Biochemist: The target is large ribosomal subunit protein uL14 from *Methanococcus maripaludis*.
Target sequence: MKGLGSNIVRSLPNGARLVCADNTGAKELEVIAVKNYVGTVRRLPAGGVGHMVFVSVKKGTPEMRKQVLPAIIIRQKKEYRRADGTRVKFEDNAAVIVTPEGTPKGSEIKGPVSKEAAERWPGVSRLAKIIH
Starting nanobody, numbered sequentially along the chain: QVQLVETGGGLVQPGGSLRLSCTASGFISDDDPMTWYRQAPGKQRELVAVIEGRDGKTNYTDSVRGRFTISRDNTKNMVYLQMNSLKPEDTAVYYCNVFGNKSWGQGTQVTVSS

Backbone model:
Amino acid sequence: MKGLGSNIVRSLPNGARLVCADNTGAKELEVIAVKNYVGTVRRLPAGGVGHMVFVSVKKGTPEMRKQVLPAIIIRQKKEYRRADGTRVKFEDNAAVIVTPEGTPKGSEIKGPVSKEAAERWPGVSRLAKIIH
Amino acid sequence: QVQLVETGGGLVQPGGSLRLSCTASGFISDDDPMTWYRQAPGKQRELVAVIEGRDGKTNYTDSVRGRFTISRDNTKNMVYLQMNSLKPEDTAVYYCNVFGNKSWGQGTQVTVSS
Repeated sequence: MKGLGSNIVRSLPNGARLVCADNTGAKELEVIAVKNYVGTVRRLPAGGVGHMVFVSVKKGTPEMRKQVLPAIIIRQKKEYRRADGTRVKFEDNAAVIVTPEGTPKGSEIKGPVSKEAAERWPGVSRLAKIIH
Repeated sequence: QVQLVETGGGLVQPGGSLRLSCTASGFISDDDPMTWYRQAPGKQRELVAVIEGRDGKTNYTDSVRGRFTISRDNTKNMVYLQMNSLKPEDTAVYYCNVFGNKSWGQGTQVTVSS
């Protein structure tokens, strides 16, 4: 039943600011590139929970600032629907920094991780304390 | 699956230049970002540059901004990295990739030494 996943509203385009929810030393991220999962040129590319994006680190330790890195979006403020009809939203837009393969660079994730991110990314799931 | 072949590496003196090329085989959407990474000995692979497919916007890690230029040719499924004003700390194996692809090529060695 592959078509029964969540219907994610992709609300986080280039320029969106994200809280960094890991312990890498980064605090605030800016989305700089997203994969365009829809082939229409009339729609701006944007990310949502469970998507990998490229970010730049805008706030954090000196080591982390101004780096460009892959990250996985684990929470989004914009409400979306799950296949069972449940509507979900989070209190912030948050991501964790990862390797290109999706392995978290940090050792801890702060706050809840969306079910969508945890299901898609095993490394994120292993560090999640709470999955909503 | 996308296979990647990086070329253009070599030995160069500090202050020199190299142009890396990457050929991708397989299906690539013109809208997908393309990237260059590098891995120095004993270090993790780091993202160096990204170029978006649709609008061609580029972003660079701070240590290379102003010295490296990423570009792409969607008609040939190629991405390039023009590296100017090279420094010894740029010594690494350089890899290209397409966003979402989990396979890596062999990379191309860049060595900057006097």
Read every statement about binding here as a prediction drawn from computed structures, not as a measurement. What does the mutant P33Y/R54Y do, with one edit in CDR1 and one in CDR2?

Structural biologist: It is expected to be a much weaker binder than the baseline, which stays as the starting design. There, the binder's Pro33 sits against the target's Ala33 and Val34, and its Arg54 against Pro45. With two tyrosines, the model no longer settles on a reliable placement, so the new contacts can't be read. Two bulky rings may simply be too large here, though the pair doesn't show which one matters.

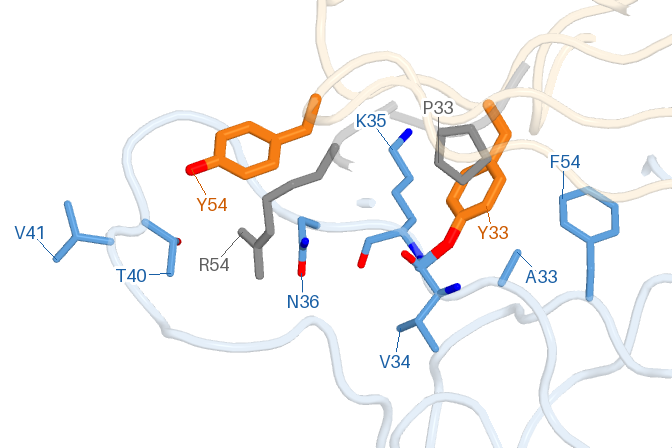
Close-up of P33Y and R54Y, old side chains gray, new ones orange and target residues blue, including Ala33, Val34 and Lys35. The close-ups each come from a single predicted structure, whose polar contacts are dashed; the text counts only contacts that most of the models share.

Biochemist: What about T35P/N59R, in CDR1 and CDR2?

Structural biologist: This mutant, too, is expected to bind much more weakly, and the baseline is unchanged. The binder's Thr35 rests on the target's Phe54, and Asn59 on Ile32. Neither contact can be traced in the mutant, whose docking is uncertain. One possible reason is that arginine brings size and charge to a spot beside a nonpolar isoleucine, but T35P could equally be responsible.

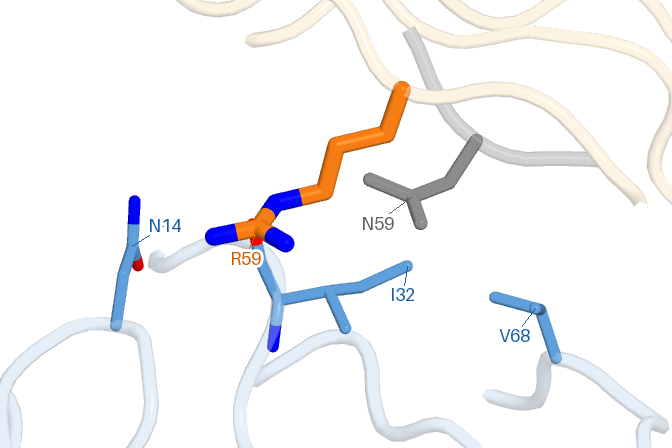
Close-up of N59R with the target's Asn14, Ile32 and Val68.

Biochemist: Now T35I/E52S, again pairing CDR1 with CDR2.

Structural biologist: Much weaker binding is predicted, so the baseline holds. Glu52 in the baseline hydrogen-bonds to the target's Asn14 and lies against Ala33, while Thr35 touches Phe54. The mutant gives no dependable pose. Serine is much shorter than glutamate and may not reach Asn14, but the pair leaves the blame unassigned.

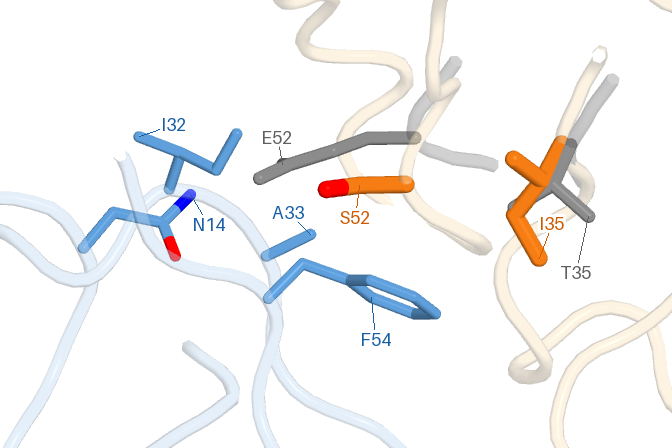
Close-up of T35I and E52S with the target's Asn14, Ile32, Ala33 and Phe54.

Biochemist: Position 33 again, with histidine: P33H/N59R?

Structural biologist: The mutant is expected to be a weaker binder, though not drastically so, and it isn't carried forward. This time the pose is readable. His33 keeps the target's Ala33 but loses Val34, and Arg59 still touches Ile32. Elsewhere, the binder loses Asp32's salt bridge with Lys35, Leu47's contact with Leu69 and Glu52's hydrogen bond to Asn14. Histidine's larger, more polar ring may suit this nonpolar patch less well than proline.

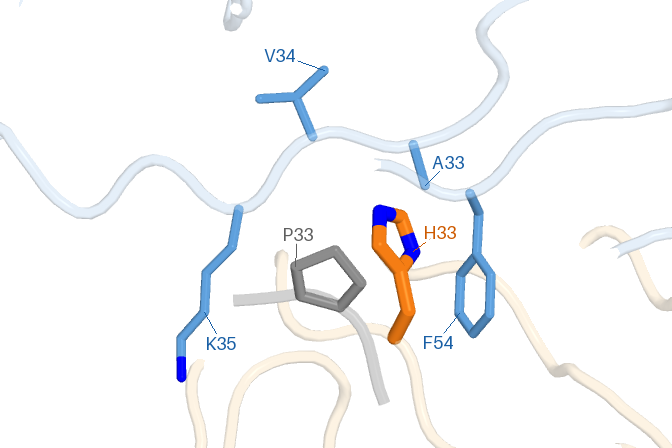
Close-up of P33H with the target's Ala33, Val34, Lys35 and Phe54.

Biochemist: And S29F/E52D, the first edit in CDR1 and the second in CDR2?

Structural biologist: Weaker binding is predicted, and the baseline stays. Residue 29 has no lasting contact with the target before or after its edit. Asp52, however, has only a marginal touch on the target's Asn14 and no longer meets Ala33. Leu47 also loses Leu69, and Asp62 loses its backbone-to-backbone hydrogen bond with Lys66. Aspartate keeps the charge but is shorter, so reach probably matters at 52.

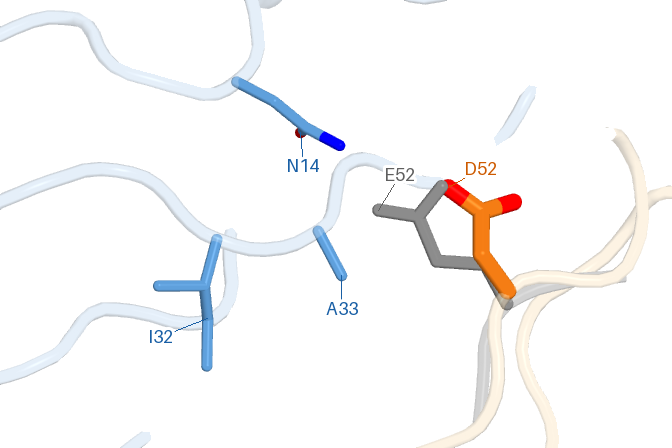
Close-up of E52D with the target's Asn14, Ile32 and Ala33.

Biochemist: What if two CDR1 residues become lysine, as in D32K/T35K?

Structural biologist: That mutant is expected to be a far weaker binder, leaving the baseline alone. Asp32 forms a salt bridge with the target's Lys35, and Thr35 of the binder sits on Phe54. The model can't place the mutant with any assurance. Lysine at 32 would set like charges near each other, a likely penalty, although T35K may add its own.

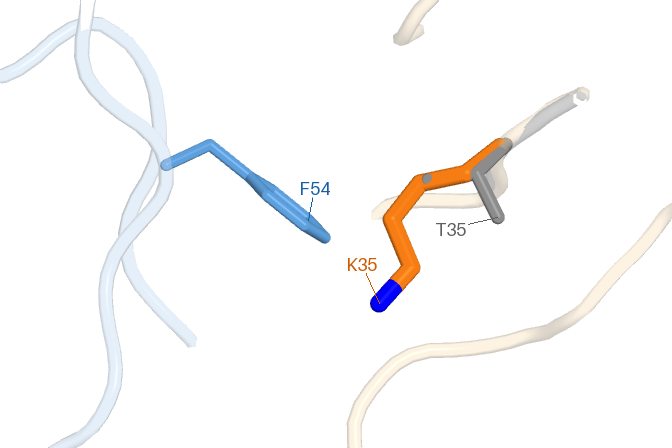
Close-up of T35K, laid onto the earlier design's pose, with the target's Phe54.

Biochemist: Next is D31F/F99N, which reaches into CDR3 for the first time.

Structural biologist: It is predicted to bind much less well, and the baseline remains. Phe99 covers a broad stretch of the target: Val34, Lys35, Met52, Val53 and Phe54. Asp31 lies against Asn36. No trustworthy arrangement emerges for the mutant. Asparagine is smaller and polar, so it is a poor substitute on that largely nonpolar surface, but D31F isn't ruled out as a cause.

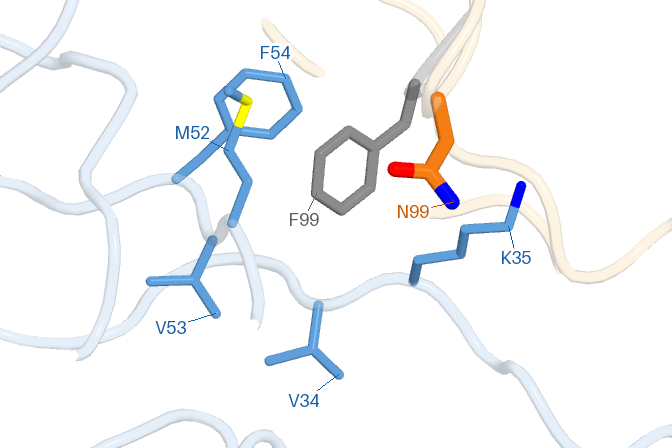
Close-up of F99N, laid onto the earlier design's pose, with the target's Val34, Lys35, Met52, Val53 and Phe54.

Biochemist: Then P33V/F99Y, in CDR1 and CDR3?

Structural biologist: This mutant is expected to be a stronger binder, and it becomes the new baseline. Val33 now meets the target's Val34, Lys35 and Phe54, giving up Ala33. Tyr99 touches fewer residues than phenylalanine did, Lys35 and Met52, but hydrogen-bonds to the target's Tyr37 and to the backbone of Met52. Glu52 gains a hydrogen bond to the backbone of Val34, while Arg54 loses Pro45. Tyrosine's added polar group plausibly helps, but the two edits aren't separated.

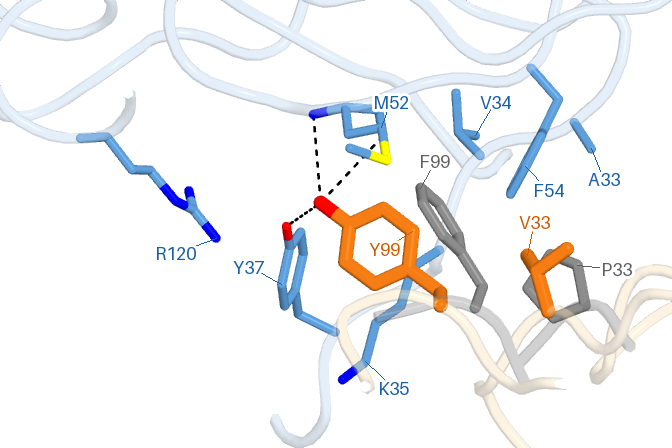
Close-up of P33V and F99Y with the target's Val34, Lys35, Tyr37, Met52 and Phe54.

Biochemist: On that baseline, what does D31T/E52L do?

Structural biologist: Much weaker binding is expected, so the mutant is dropped. Glu52 has hydrogen bonds to the target's Asn14 and to the backbone of Val34, besides its contact with Ala33. Asp31 sits on Asn36. The mutant's position on the target is too uncertain to compare. Leucine can't hydrogen-bond through its side chain, which may explain part of the loss; D31T could contribute.

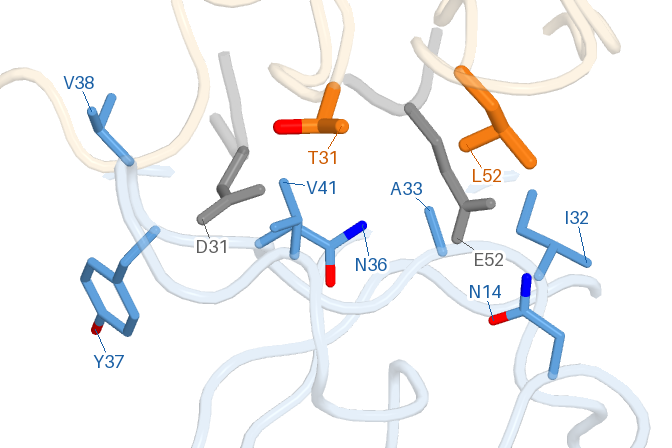
Close-up of D31T and E52L with the target's Asn14, Ala33 and Asn36.

Biochemist: And R54E/Y99F, which returns phenylalanine to position 99?

Structural biologist: The mutant is predicted to be a far weaker binder, and the baseline stands. Y99F removes the group behind the hydrogen bonds to the target's Tyr37 and Met52 backbone. Arg54 has no lasting contact in this baseline, yet R54E reverses its charge. With no firm pose, the contacts don't explain the size of the drop, especially as the starting design carried Phe99.

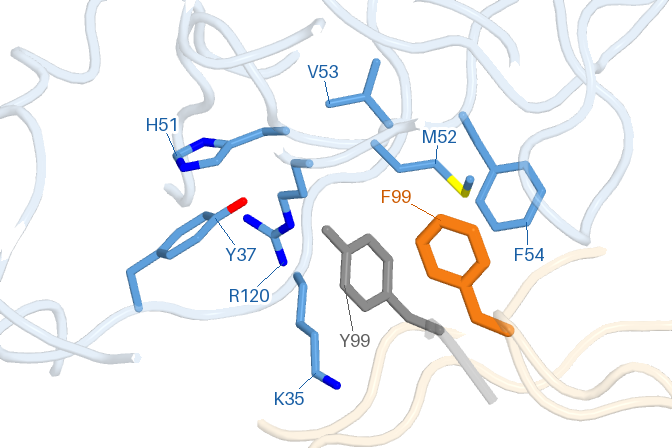
Close-up of Y99F with the target's Lys35, Tyr37, Met52 and Phe54.

Biochemist: How about V33W/N59L?

Structural biologist: It is expected to bind far more weakly and isn't kept. Val33 nestles against the target's Val34, Lys35 and Phe54, and Asn59 against Ile32. The mutant lacks a believable docked position. Tryptophan is much larger than valine and may not fit, but N59L changes a contact residue too.

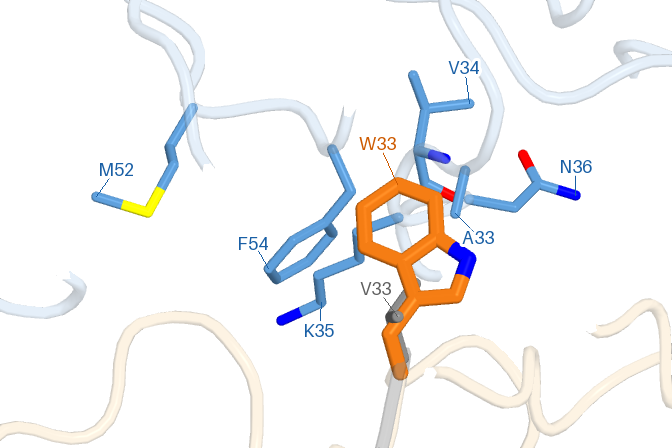
Close-up of V33W, laid onto the earlier design's pose, with the target's Ala33, Val34, Lys35 and Phe54.

Biochemist: What about N59T/Y99E?

Structural biologist: Again, a much weaker binder is predicted, and the baseline is retained. Tyr99's contacts with the target's Lys35, Met52 and Tyr37 can't be followed into the mutant, nor can Asn59's with Ile32, because the pose is unreliable. Glutamate could in principle attract Lys35, but placing a charge beside Met52 is probably unfavorable. N59T clouds the verdict.

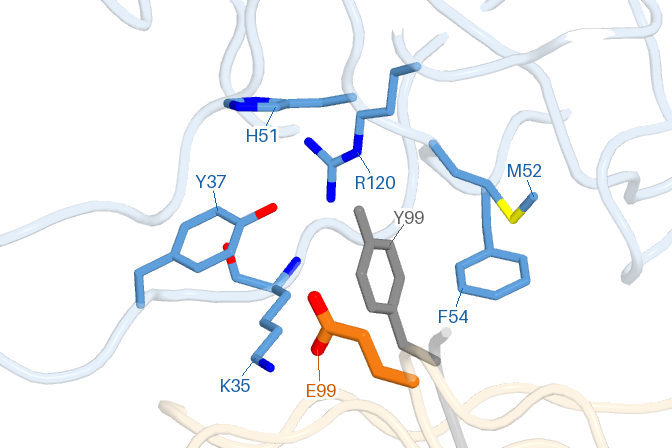
Close-up of Y99E, laid onto the earlier design's pose, with the target's Lys35, Tyr37 and Met52.

Biochemist: Try methionine there: M34L/Y99M?

Structural biologist: This one is expected to be a stronger binder, and it replaces the baseline. Met99 gives up tyrosine's hydrogen bonds and its contact with the target's Lys35, but lies against Met52, Val53 and Phe54. That nonpolar match is a plausible source of the gain. Residue 34 has no lasting target contact either way, though M34L could still act indirectly.

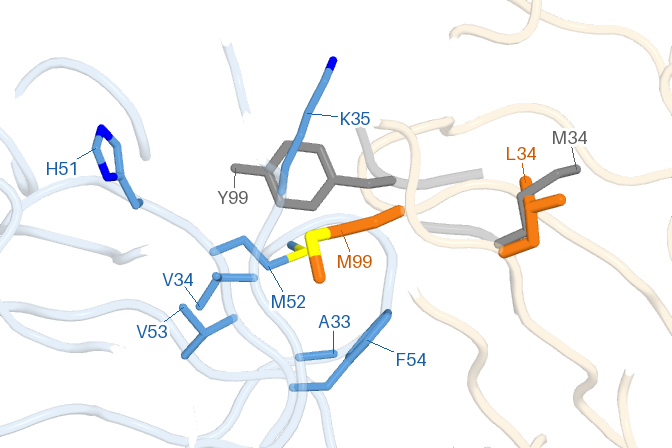
Close-up of M34L and Y99M with the target's Met52, Val53 and Phe54.

Biochemist: Now a charge reversal in CDR2 with a CDR3 edit: E52R/K102T?

Structural biologist: Stronger binding is predicted, and the mutant becomes the baseline. Arg52 lies against the target's Asn14 and Ala33 and hydrogen-bonds to the backbone of Ile32, replacing glutamate's bonds to Asn14 and the Val34 backbone. Val33 gains Ala33, Met99 trades Met52 for Val34, and Asp62 regains its backbone bond with Lys66. Asp32's salt bridge with Lys35 disappears. Residue 102 goes from a faint brush with Glu101 to nothing steady. Arginine's length and polarity probably suit position 52, but the edits came together.

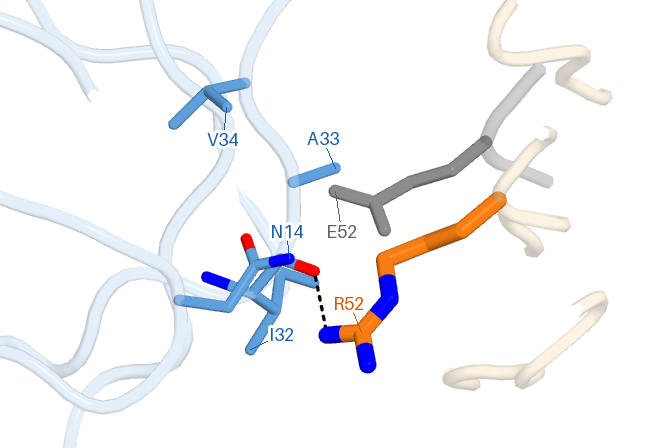
Close-up of E52R with the target's Asn14, Ile32, Ala33 and Val34.

Biochemist: What if both nonpolar residues become isoleucine, V33I/M99I?

Structural biologist: The mutant is expected to be a much weaker binder, so the baseline stays. Ile33 actually adds the target's Val34 and Lys35 to Ala33 and Phe54, and Asp32's salt bridge returns. But Ile99 loses Ala33, Val34 and Val53 while gaining Met52. Leu47 also loses Leu69, and Asp62 its backbone bond with Lys66. Isoleucine's shorter side chain may cover less at 99, though the contacts don't fully account for so large a drop.

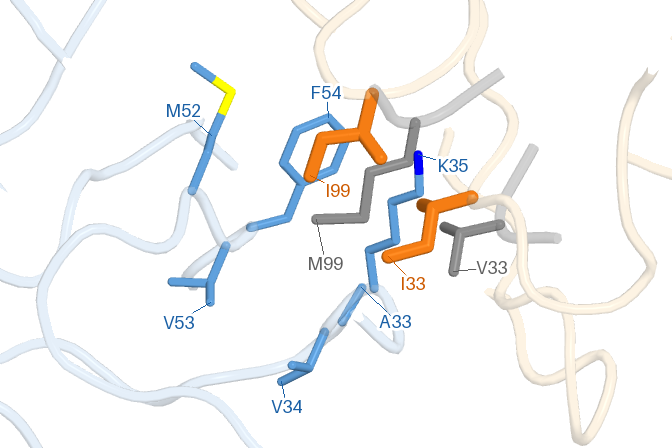
Close-up of V33I and M99I with the target's Ala33, Val34, Lys35, Val53 and Phe54.

Biochemist: And D31E/R54F?

Structural biologist: It is expected to bind about as well as the baseline, which is kept. Glu31 loses the backbone hydrogen bond to the target's Asn36 but still touches that residue and adds Val41. Phe54 gives up Arg54's contact with Asn36 and its hydrogen bond to the Arg43 backbone, keeping Pro45 and adding Leu44. Nonpolar contact may offset the lost polar ones.

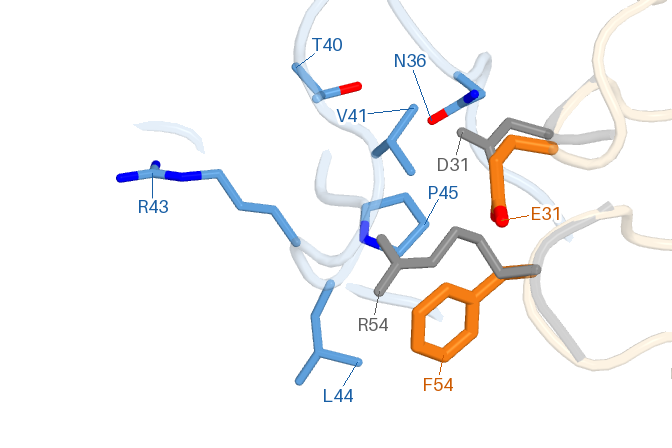
Close-up of D31E and R54F with the target's Asn36, Val41, Arg43, Leu44 and Pro45.

Biochemist: D31E appears again in D31E/V50M. What happens?

Structural biologist: Much weaker binding is predicted, and the baseline is unchanged. Met50 touches the target's Ile32 and Ala33 as well as Phe54, while Glu31 keeps only a hydrogen bond to Asn36. Leu47 loses Leu69, and Asp62 loses its backbone bond with Lys66. Since D31E was tolerated alongside R54F, the larger residue at 50 is the likelier problem, but that remains an inference.

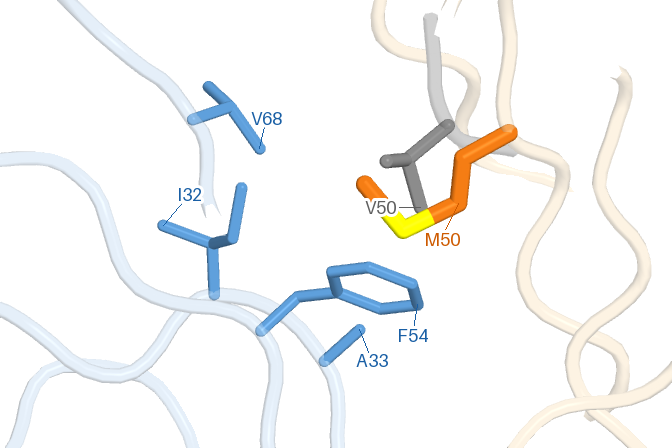
Close-up of V50M with the target's Ile32, Ala33, Phe54 and Val68.

Biochemist: So which design ends up on top?

Structural biologist: The E52R/K102T mutant, which also carries P33V, M34L and F99M relative to the start. It is expected to be a far stronger binder than the starting design.
Final sequence: QVQLVETGGGLVQPGGSLRLSCTASGFISDDDVLTWYRQAPGKQRELVAVIRGRDGKTNYTDSVRGRFTISRDNTKNMVYLQMNSLKPEDTAVYYCNVMGNTSWGQGTQVTVSS

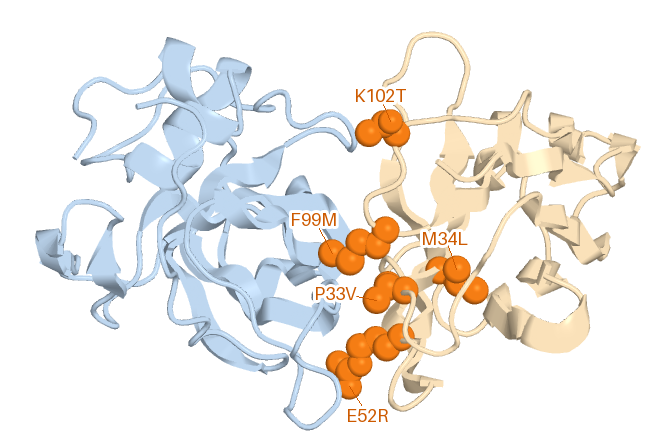
The whole final complex, target pale blue and binder pale orange, with side chains that differ from the start as orange spheres.

Biochemist: What does this target want from a binder?

Structural biologist: The predictions favor a nonpolar center around the target's Phe54. At binder position 99, methionine does best; tyrosine also served, while mutants with asparagine, glutamate or isoleucine fell far behind. Position 33 favors compact valine, and mutants with tyrosine, tryptophan or histidine there all lost ground. Keep Val50 and Leu47 against Phe54 too.

Position 52 wants a long, polar side chain: arginine in the best design, glutamate before it. Mutants with aspartate, serine or leucine there were all weaker. Position 54 seems more forgiving, since arginine and phenylalanine came out level, but tyrosine and glutamate appeared in failing pairs.

At the edges, keep Arg45 for its salt bridge with the target's Glu101, and Tyr37 and Trp104 against Pro100; none of these was tested. Asn59 and Thr35 are also best left alone, as every mutant changing them was weaker, though always alongside another edit. Avoid lysine at 32, near the target's Lys35, even though the salt bridge there isn't essential: the best design lacks it. Most edits came in pairs, so these are leanings, not isolated effects.